# Nanobody design against the Lewinella Co2+/Mg2+ efflux protein ApaG

The starting design was a 112-residue nanobody (VHH) that sat across several strands of ApaG and their neighboring loops. All structures and binding effects here were computed, not measured.

Target: MPTLITQDIKIMVQARYEPAHSMPVQQQYIFSYRVKIENLGRETVQLLRRHWVITDGLGHVREVEGDGVIGQQPVIAPGEQHQYDSWSPLATPLGHMEGAYLMRSVDTQATFQVRIPRFELQASTIDN

Starting nanobody: EVQLVESGGGLVQAGGSLRLSCVASGITVGNVILAWYRQPPGNERDWVATIAHDTTLYADSVKGRFTVSRDNAKNTLYLQMNSLEPEDTATYYCWDNWDNIWGQGTLVTVSS

Backbone model:
């Protein structure tokens, strides 16, 4: 399970291929993913922005940046976690995602980047 | 523990409308991917609609007639069903994609 810790913030990501929502004939492969964000530190933090770097199986890169995650800027106290699901389309059955969150310490107002580990996107294939 | 409880099913004449509710506990509705499925009598479960944050998807057979939505304050998923047809008769289930949790279902019967 892809996992990174940056400044006492632990990021874990799992991904799944979603065949029911995909249209491979139209080169549309839908992957869902679950992110868990755990505050292992001593300060309360708030997630301000997300930055995703998405690479398909042909090497095409697209980036997504914006405020929050799923319309939220969660505040995560020491020892607590935040979890959310989202999804991403790909034009190929293989690819990967990685990125960063911009966090702010509520106590000090200092901002810092928290790395999102690279995780693979892979559509299930049957090879007989 | 995640629990999903559907309600709002019943008997309706063709052309009518119903709104189904799915009340969630153990999850925050706004943070997870949720879906509606239906099981017609004697058949397998069929996908109806999915909501993921602000994105909604529908099966072709219900597009333009059904609308999925949620109310985060009530932690509830809805399915608004309009222009109902006898072929819409089924037990309707809500489903938590990642946790793989189903509700008990609510029966919708559309008379011709």
């Amino acid at each position: 399970m892809p996992t990174l810790i940056t400044q006492d913030i632990k990021i874990m990501v799992q991904a799944r291929y979603e065949p029911a929502h995909s249209m491979p004939v139209q080169q549309q492969y839908i992957f869902s993913y679950r992110v868990k964000i755990e505050n292992l530190g001593r300060e309360t933090v708030q997630l301000l922005r997300r930055h995703w770097v998405i690479t398909d199986g042909l090497g095409h890169v697209r980036e997504v940046e914006g405020d929050g995650v799923i319309g939220q800027q969660p505040v995560i106290a020491p020892g607590e976690q935040h979890q959310y699901d989202s999804w991403s389309p790909l034009a190929t059955p293989l690819g990967h995602m990685e990125g960063a969150y911009l966090m702010r310490s509520v106590d000090t107002q200092a901002t810092f980047q928290v790395r999102i580990p690279r995780f693979e996107l892979q559509a299930s294939t049957i090879d007989n | 523990e995640v629990q999903l409880v559907e309600s709002g099913g019943g008997l309706v004449q063709a052309g009518g409308s119903l709104r189904l509710s799915c009340v969630a506990s153990g999850i925050t509705v706004g943070n997870v991917i949720l879906a509606w499925y239906r099981q017609p009598p004697g058949n397998e479960r069929d996908w109806v609609a999915t909501i993921a944050h602000d994105t909604t998807l529908y099966a072709d057979s219900v597009k333009g007639r059904f609308t999925v939505s949620r109310d985060n304050a009530k932690n509830t998923l809805y399915l608004q069903m309009n222009s109902l047809e006898p072929e819409d008769t089924a037990t309707y289930y809500c489903w938590d994609n990642w946790d793989n949790i189903w509700g008990q279902g609510t029966l919708v019967t559309v008379s011709s």

Numbering runs sequentially along each chain, without an antibody scheme. In CDR1, N31 and I33 made backbone hydrogen bonds with target D85. CDR2 covered target H21, I70 and W87. In CDR3, W98 lay across the strands bearing target R16 and S32, while D99 paired with target R34.

Swaps always name nanobody residues. Each mutant was built from, and compared with, the best design so far, called the incumbent.

## 1. G30->R + N97->K

This pair was predicted to destabilize the complex. R30 hydrogen-bonded to the backbone of target I70 and G71, and K97 replaced a hydrogen bond to target E18 with a salt bridge. However, nanobody N31 lost its bond to target Q72, which may have outweighed those gains.

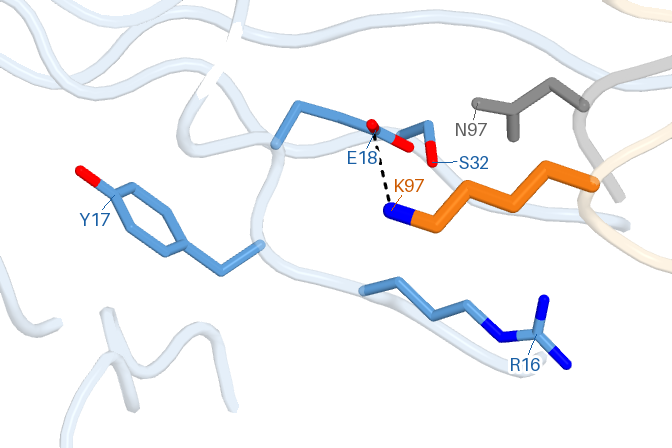
N97->K near target R16 and E18, with the old side chain gray, the new one orange and target residues blue. Dashes in these pictures mark polar contacts in a single prediction; the text follows the consensus of the predictions, so the two can differ.

## 2. G30->S + T50->Y + L57->T

The prediction was a less stable complex. S30 gained a hydrogen bond to target Q72, and Y50 kept one to target H21. But position 50 left target W87, and the small, polar T57 gave up leucine's packing on both target rings, a plausible cost.

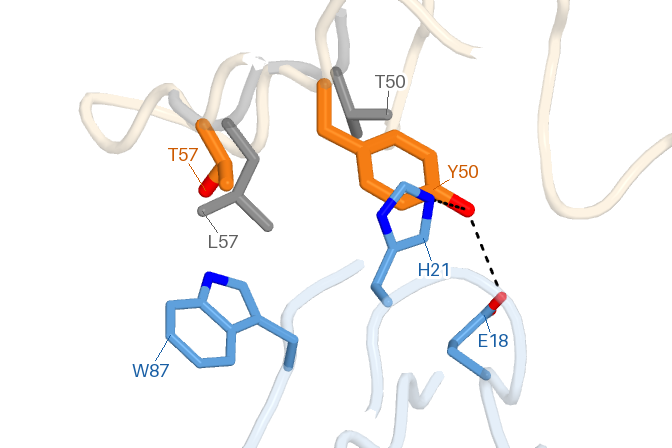
T50->Y + L57->T near target H21 and W87.

## 3. V32->H + W98->N

These swaps were predicted to destabilize the complex greatly, and no reliable pose emerged. V32 had rested on target D85, while W98 had spanned target Q14, R16 and R34. Asparagine probably could not replace so broad a ring.

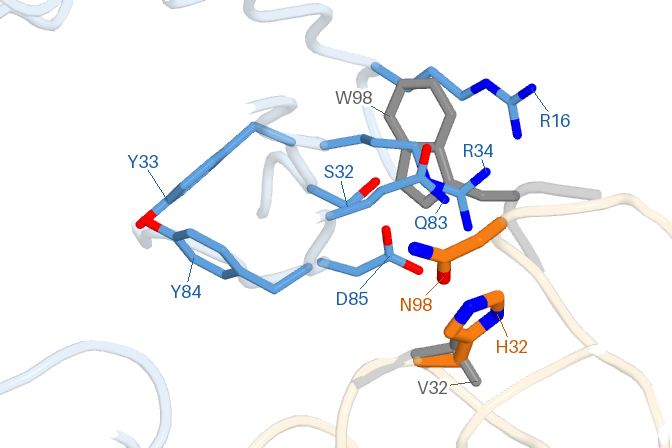
W98->N + V32->H laid onto the incumbent's pose, near target R16, R34 and D85.

## 4. N31->R + A52->V + N97->F

A large destabilization was predicted, with the binding pose uncertain. N31 had hydrogen-bonded to target Q72, Q83 and D85, A52 had touched target W87, and N97 had bonded to target E18. Arginine may have been too long for the polar niche at 31, though no swap was isolated.

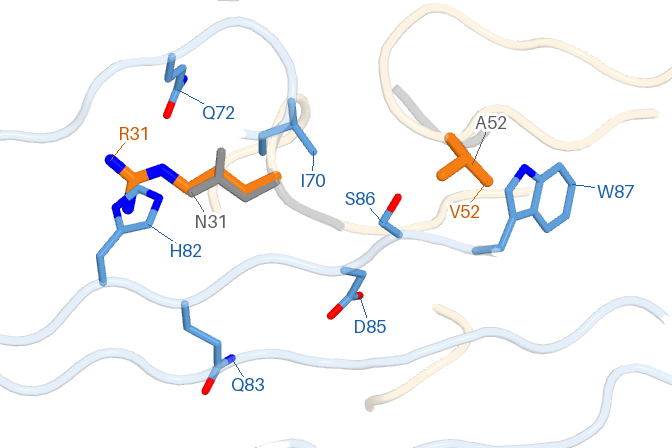
N31->R + A52->V near target Q72, D85 and W87.

## 5. N31->H + V32->W + D99->Q

This mutant was predicted to destabilize the complex severely and could not be placed confidently. It put rings into CDR1 beside target D85 and removed the charge paired with target R34. Either change could have contributed.

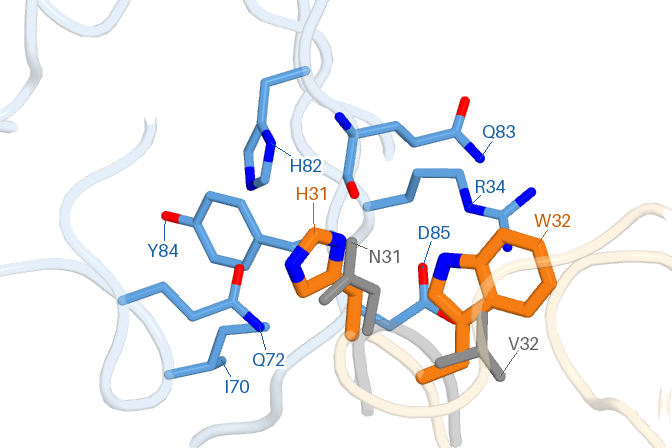
N31->H + V32->W laid onto the incumbent's pose, near target Q72 and D85.

## 6. L57->F + N97->R

Together these were predicted to stabilize the complex, and the mutant became the incumbent. F57 retained leucine's contacts with target H21 and W87, although nanobody T50 and A52 drew back from the latter. R97 formed a salt bridge with target E18 and packed against target R16. Arginines can stack despite their like charges, which may have helped.

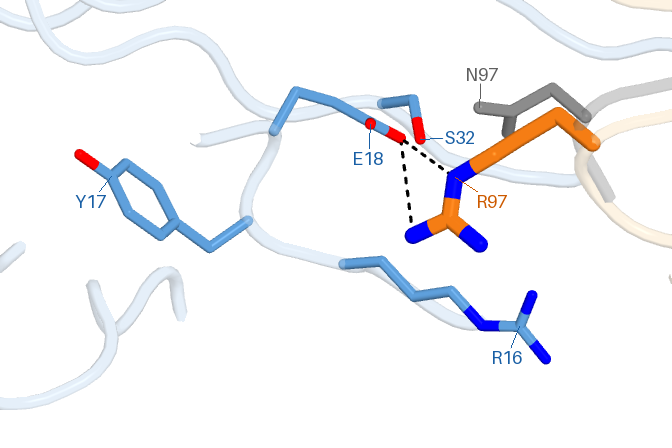
N97->R near target R16 and E18.

## 7. I33->T + W98->Y

The complex was predicted to be much less stable. Y98 added hydrogen bonds to the backbone of target S32 and Y33, but the smaller T33 stopped packing on target D85. Nanobody N31 also lost its bond to target Q83, and T50 left target H21. These scattered losses may explain the result.

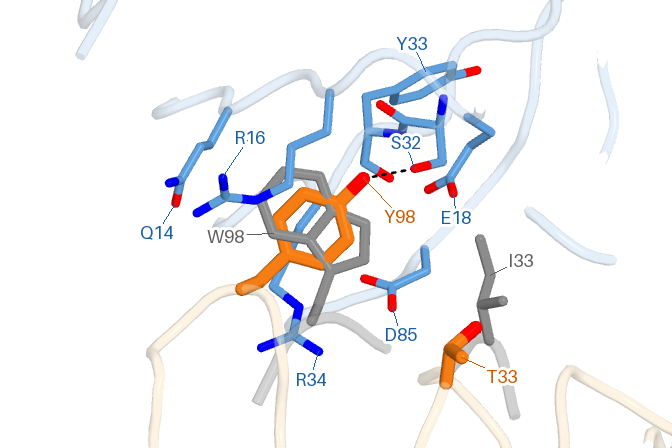
W98->Y + I33->T near target S32, Y33 and D85.

## 8. G30->R + V32->H + R97->D

These swaps were predicted to destabilize the complex. D97 traded the salt bridge with target E18 for one with target R16, leaving two acids close together. H32 bonded to target R34 and R30 to the backbone of target I70. As in mutant 1, arginine at 30 coincided with nanobody N31 losing target Q72.

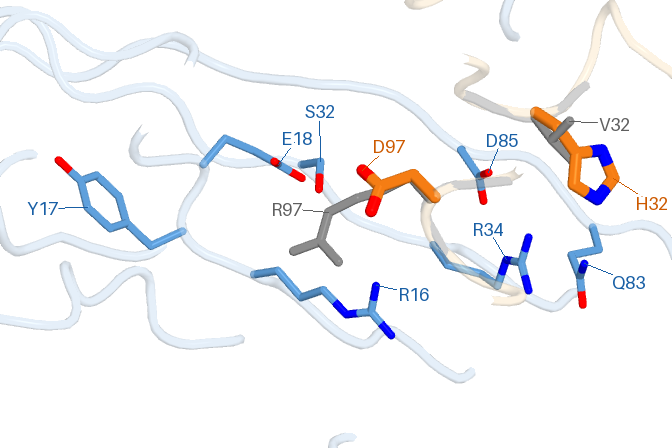
R97->D + V32->H near target R16, E18 and R34.

## 9. F57->Y + D99->E

Though conservative, this pair was predicted to destabilize the complex sharply. The longer E99 reached target K36 as well as R34. Y57 kept target H21 but lost W87, and elsewhere in CDR2, T55 left that tryptophan and H53 lost its bond to target I70. A loosened CDR2 may have been responsible.

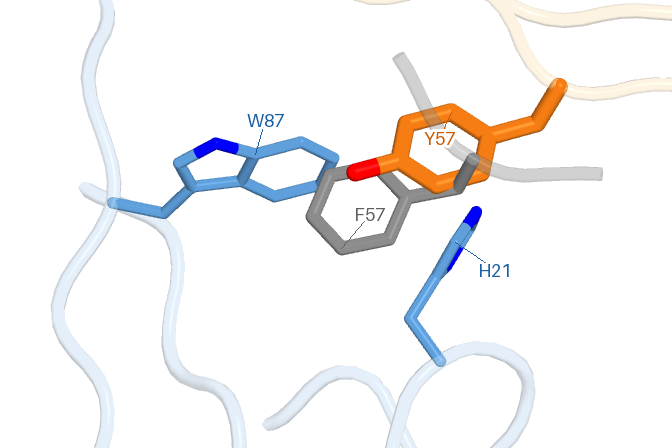
F57->Y near target H21 and W87.

## 10. F57->R + W98->E + D99->E

A far less stable complex was predicted, without a dependable pose. Charged side chains replaced the rings that had covered target H21, W87 and the strands around S32. Losing that much aromatic surface probably mattered more than lengthening the acid at 99.

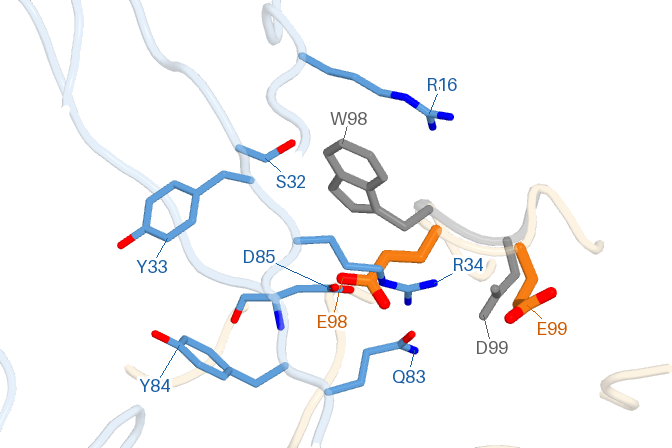
W98->E + D99->E laid onto the incumbent's pose, near target R16, S32 and R34.

## 11. A52->I + H53->Y + W98->Y

This combination was predicted to stabilize the complex and replaced the incumbent. I52 packed on target S86 and W87, where alanine had scarcely reached. Y53 gave up a hydrogen bond but lay against target I70 and G71. Y98 bonded to the backbone of target R16, S32 and Y33. Since W98->Y also appeared in mutant 7, the accompanying swaps likely made the difference.

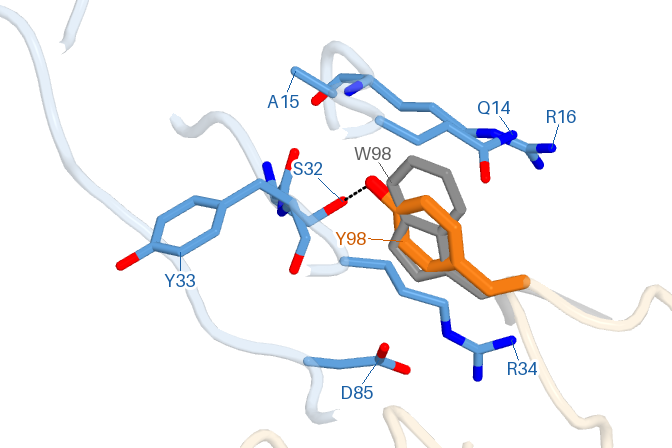
W98->Y near target R16, S32 and Y33.

## 12. I33->L + D99->S

Destabilization was predicted for this pair. L33 preserved isoleucine's contacts with target D85, whereas the neutral S99 lost the salt bridge to target R34. Nanobody D96 paired with that arginine instead, but sat near the like-charged target D85, and Y98 lost its bond to target R16. The compensation seemed incomplete.

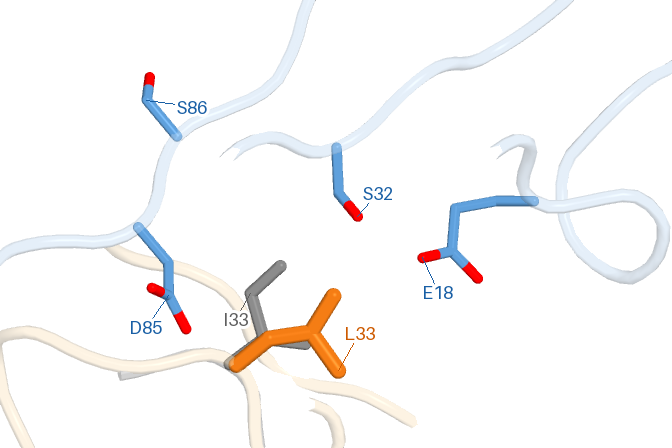
I33->L near target D85.

## 13. V32->T + I33->H

These swaps were predicted to stabilize the complex and were carried forward. T32, like valine, only grazed target R34 and D85. H33 kept the contacts with target D85 and also reached target E18, a plausible fit for a polar ring between acids. Nanobody D96 joined D99 at target R34, and N31 packed on target Y84.

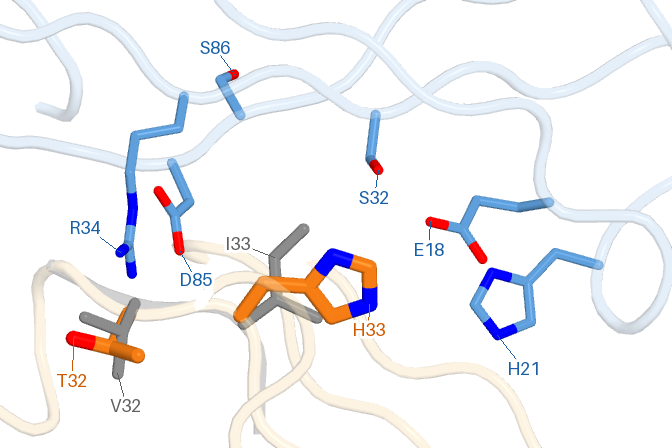
I33->H + V32->T near target E18, R34 and D85.

## 14. Y53->W + T55->W

The two tryptophans were predicted to destabilize the complex substantially. W53 still packed on target I70 and added a bond to its backbone. W55 stayed against target W87 but lost threonine's hydrogen bond. These modest changes did not explain the size of the drop.

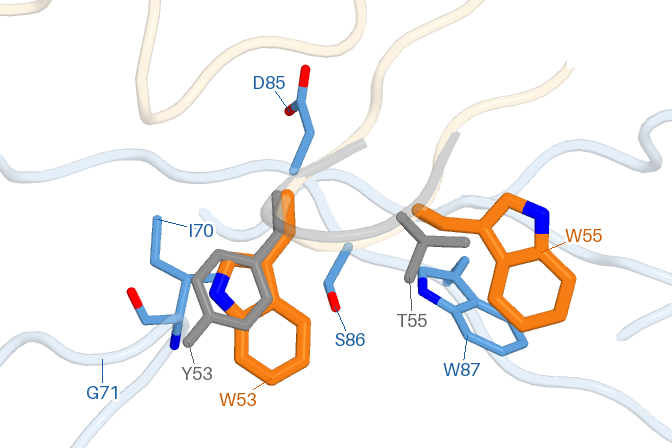
Y53->W + T55->W near target I70 and W87.

## 15. T32->N + Y53->S + D99->Q

A much less stable complex was predicted, and the pose shifted. None of the new residues held a lasting contact, so the ring on target I70 and position 99's salt bridge to target R34 were gone. Nanobody N31 also lost its side-chain anchoring, perhaps because of the shift.

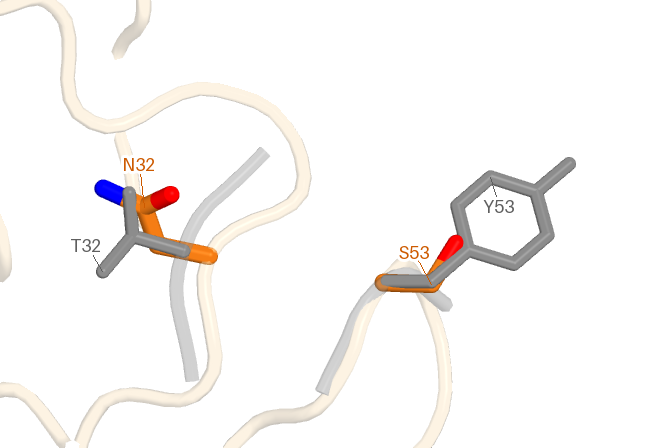
Y53->S + T32->N with the old binder laid onto the new pose, and no target residue near enough to draw.

## 16. T50->H + T55->I + D99->Q

This mutant was predicted to destabilize the complex heavily, leaving its placement unresolved. It removed the hydroxyls that had bonded to target H21 and W87, along with an acid facing target R34. Their separate costs could not be distinguished.

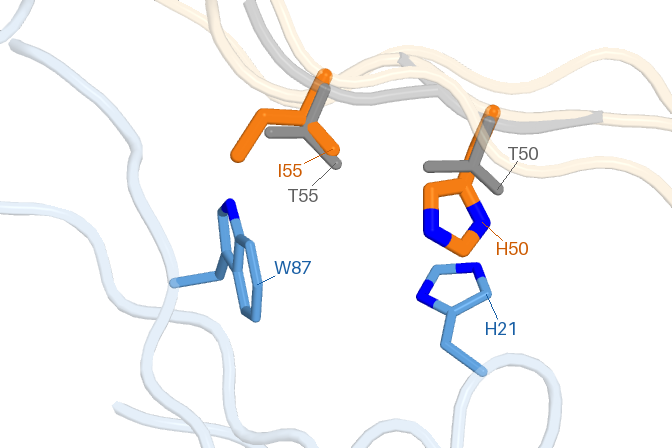
T50->H + T55->I laid onto the incumbent's pose, near target H21 and W87.

## 17. Y53->G + R97->L + Y98->V

Major destabilization was predicted, and no trustworthy pose was found. Glycine offered no side chain to target I70, leucine no charge to target E18, and valine neither ring nor hydroxyl to the strands. Too little of the interface probably remained.

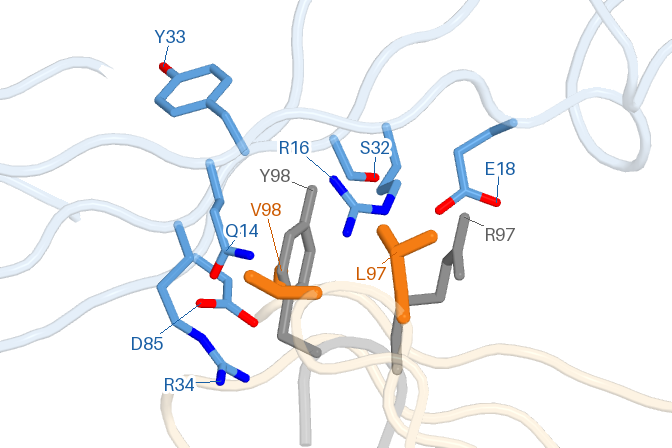
Y98->V + R97->L near target R16, E18 and S32.

## The final design and what ApaG favors

Mutant 13 was the best overall, with a confidently modelled interface and far greater predicted stability than the start. It carried V32->T + I33->H + A52->I + H53->Y + L57->F + N97->R + W98->Y.

Final nanobody: EVQLVESGGGLVQAGGSLRLSCVASGITVGNTHLAWYRQPPGNERDWVATIIYDTTFYADSVKGRFTVSRDNAKNTLYLQMNSLEPEDTATYYCWDRYDNIWGQGTLVTVSS

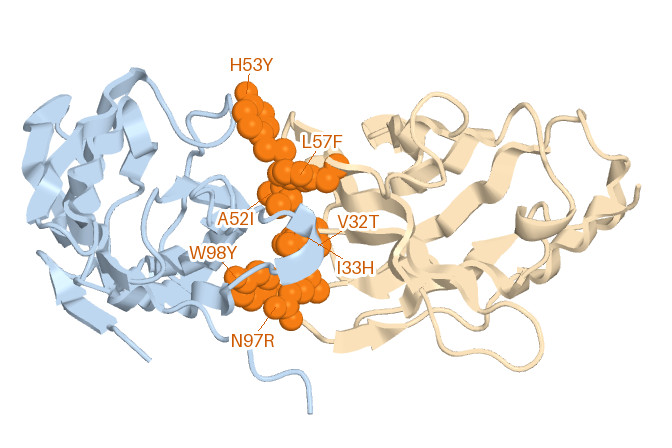
The final complex, with ApaG pale blue, the nanobody pale orange and changed side chains as orange spheres.

Because swaps came in groups, the preferences for single positions are inferences. In CDR3, the predictions favored an aromatic at 98 lying across the target strands, with tyrosine adding backbone hydrogen bonds. Beside it, they favored arginine at 97 for target E18 and aspartate at 99 for target R34, supported by nanobody D96.

In CDR1, they favored keeping N31 for target Q72, Q83 and D85, with histidine at 33 between target E18 and D85. In CDR2, they favored isoleucine at 52 against target W87, tyrosine at 53 on target I70, and phenylalanine at 57 alongside framework W47 on target H21. Threonines at 50 and 55 supplied hydrogen bonds to target H21 and W87.

The predictions disfavored mutants that removed the ring at 98, replaced G30, N31 or D99, or put larger side chains at 32, 50 or 55. An added salt bridge or hydrogen bond was often not enough when established contacts were lost elsewhere.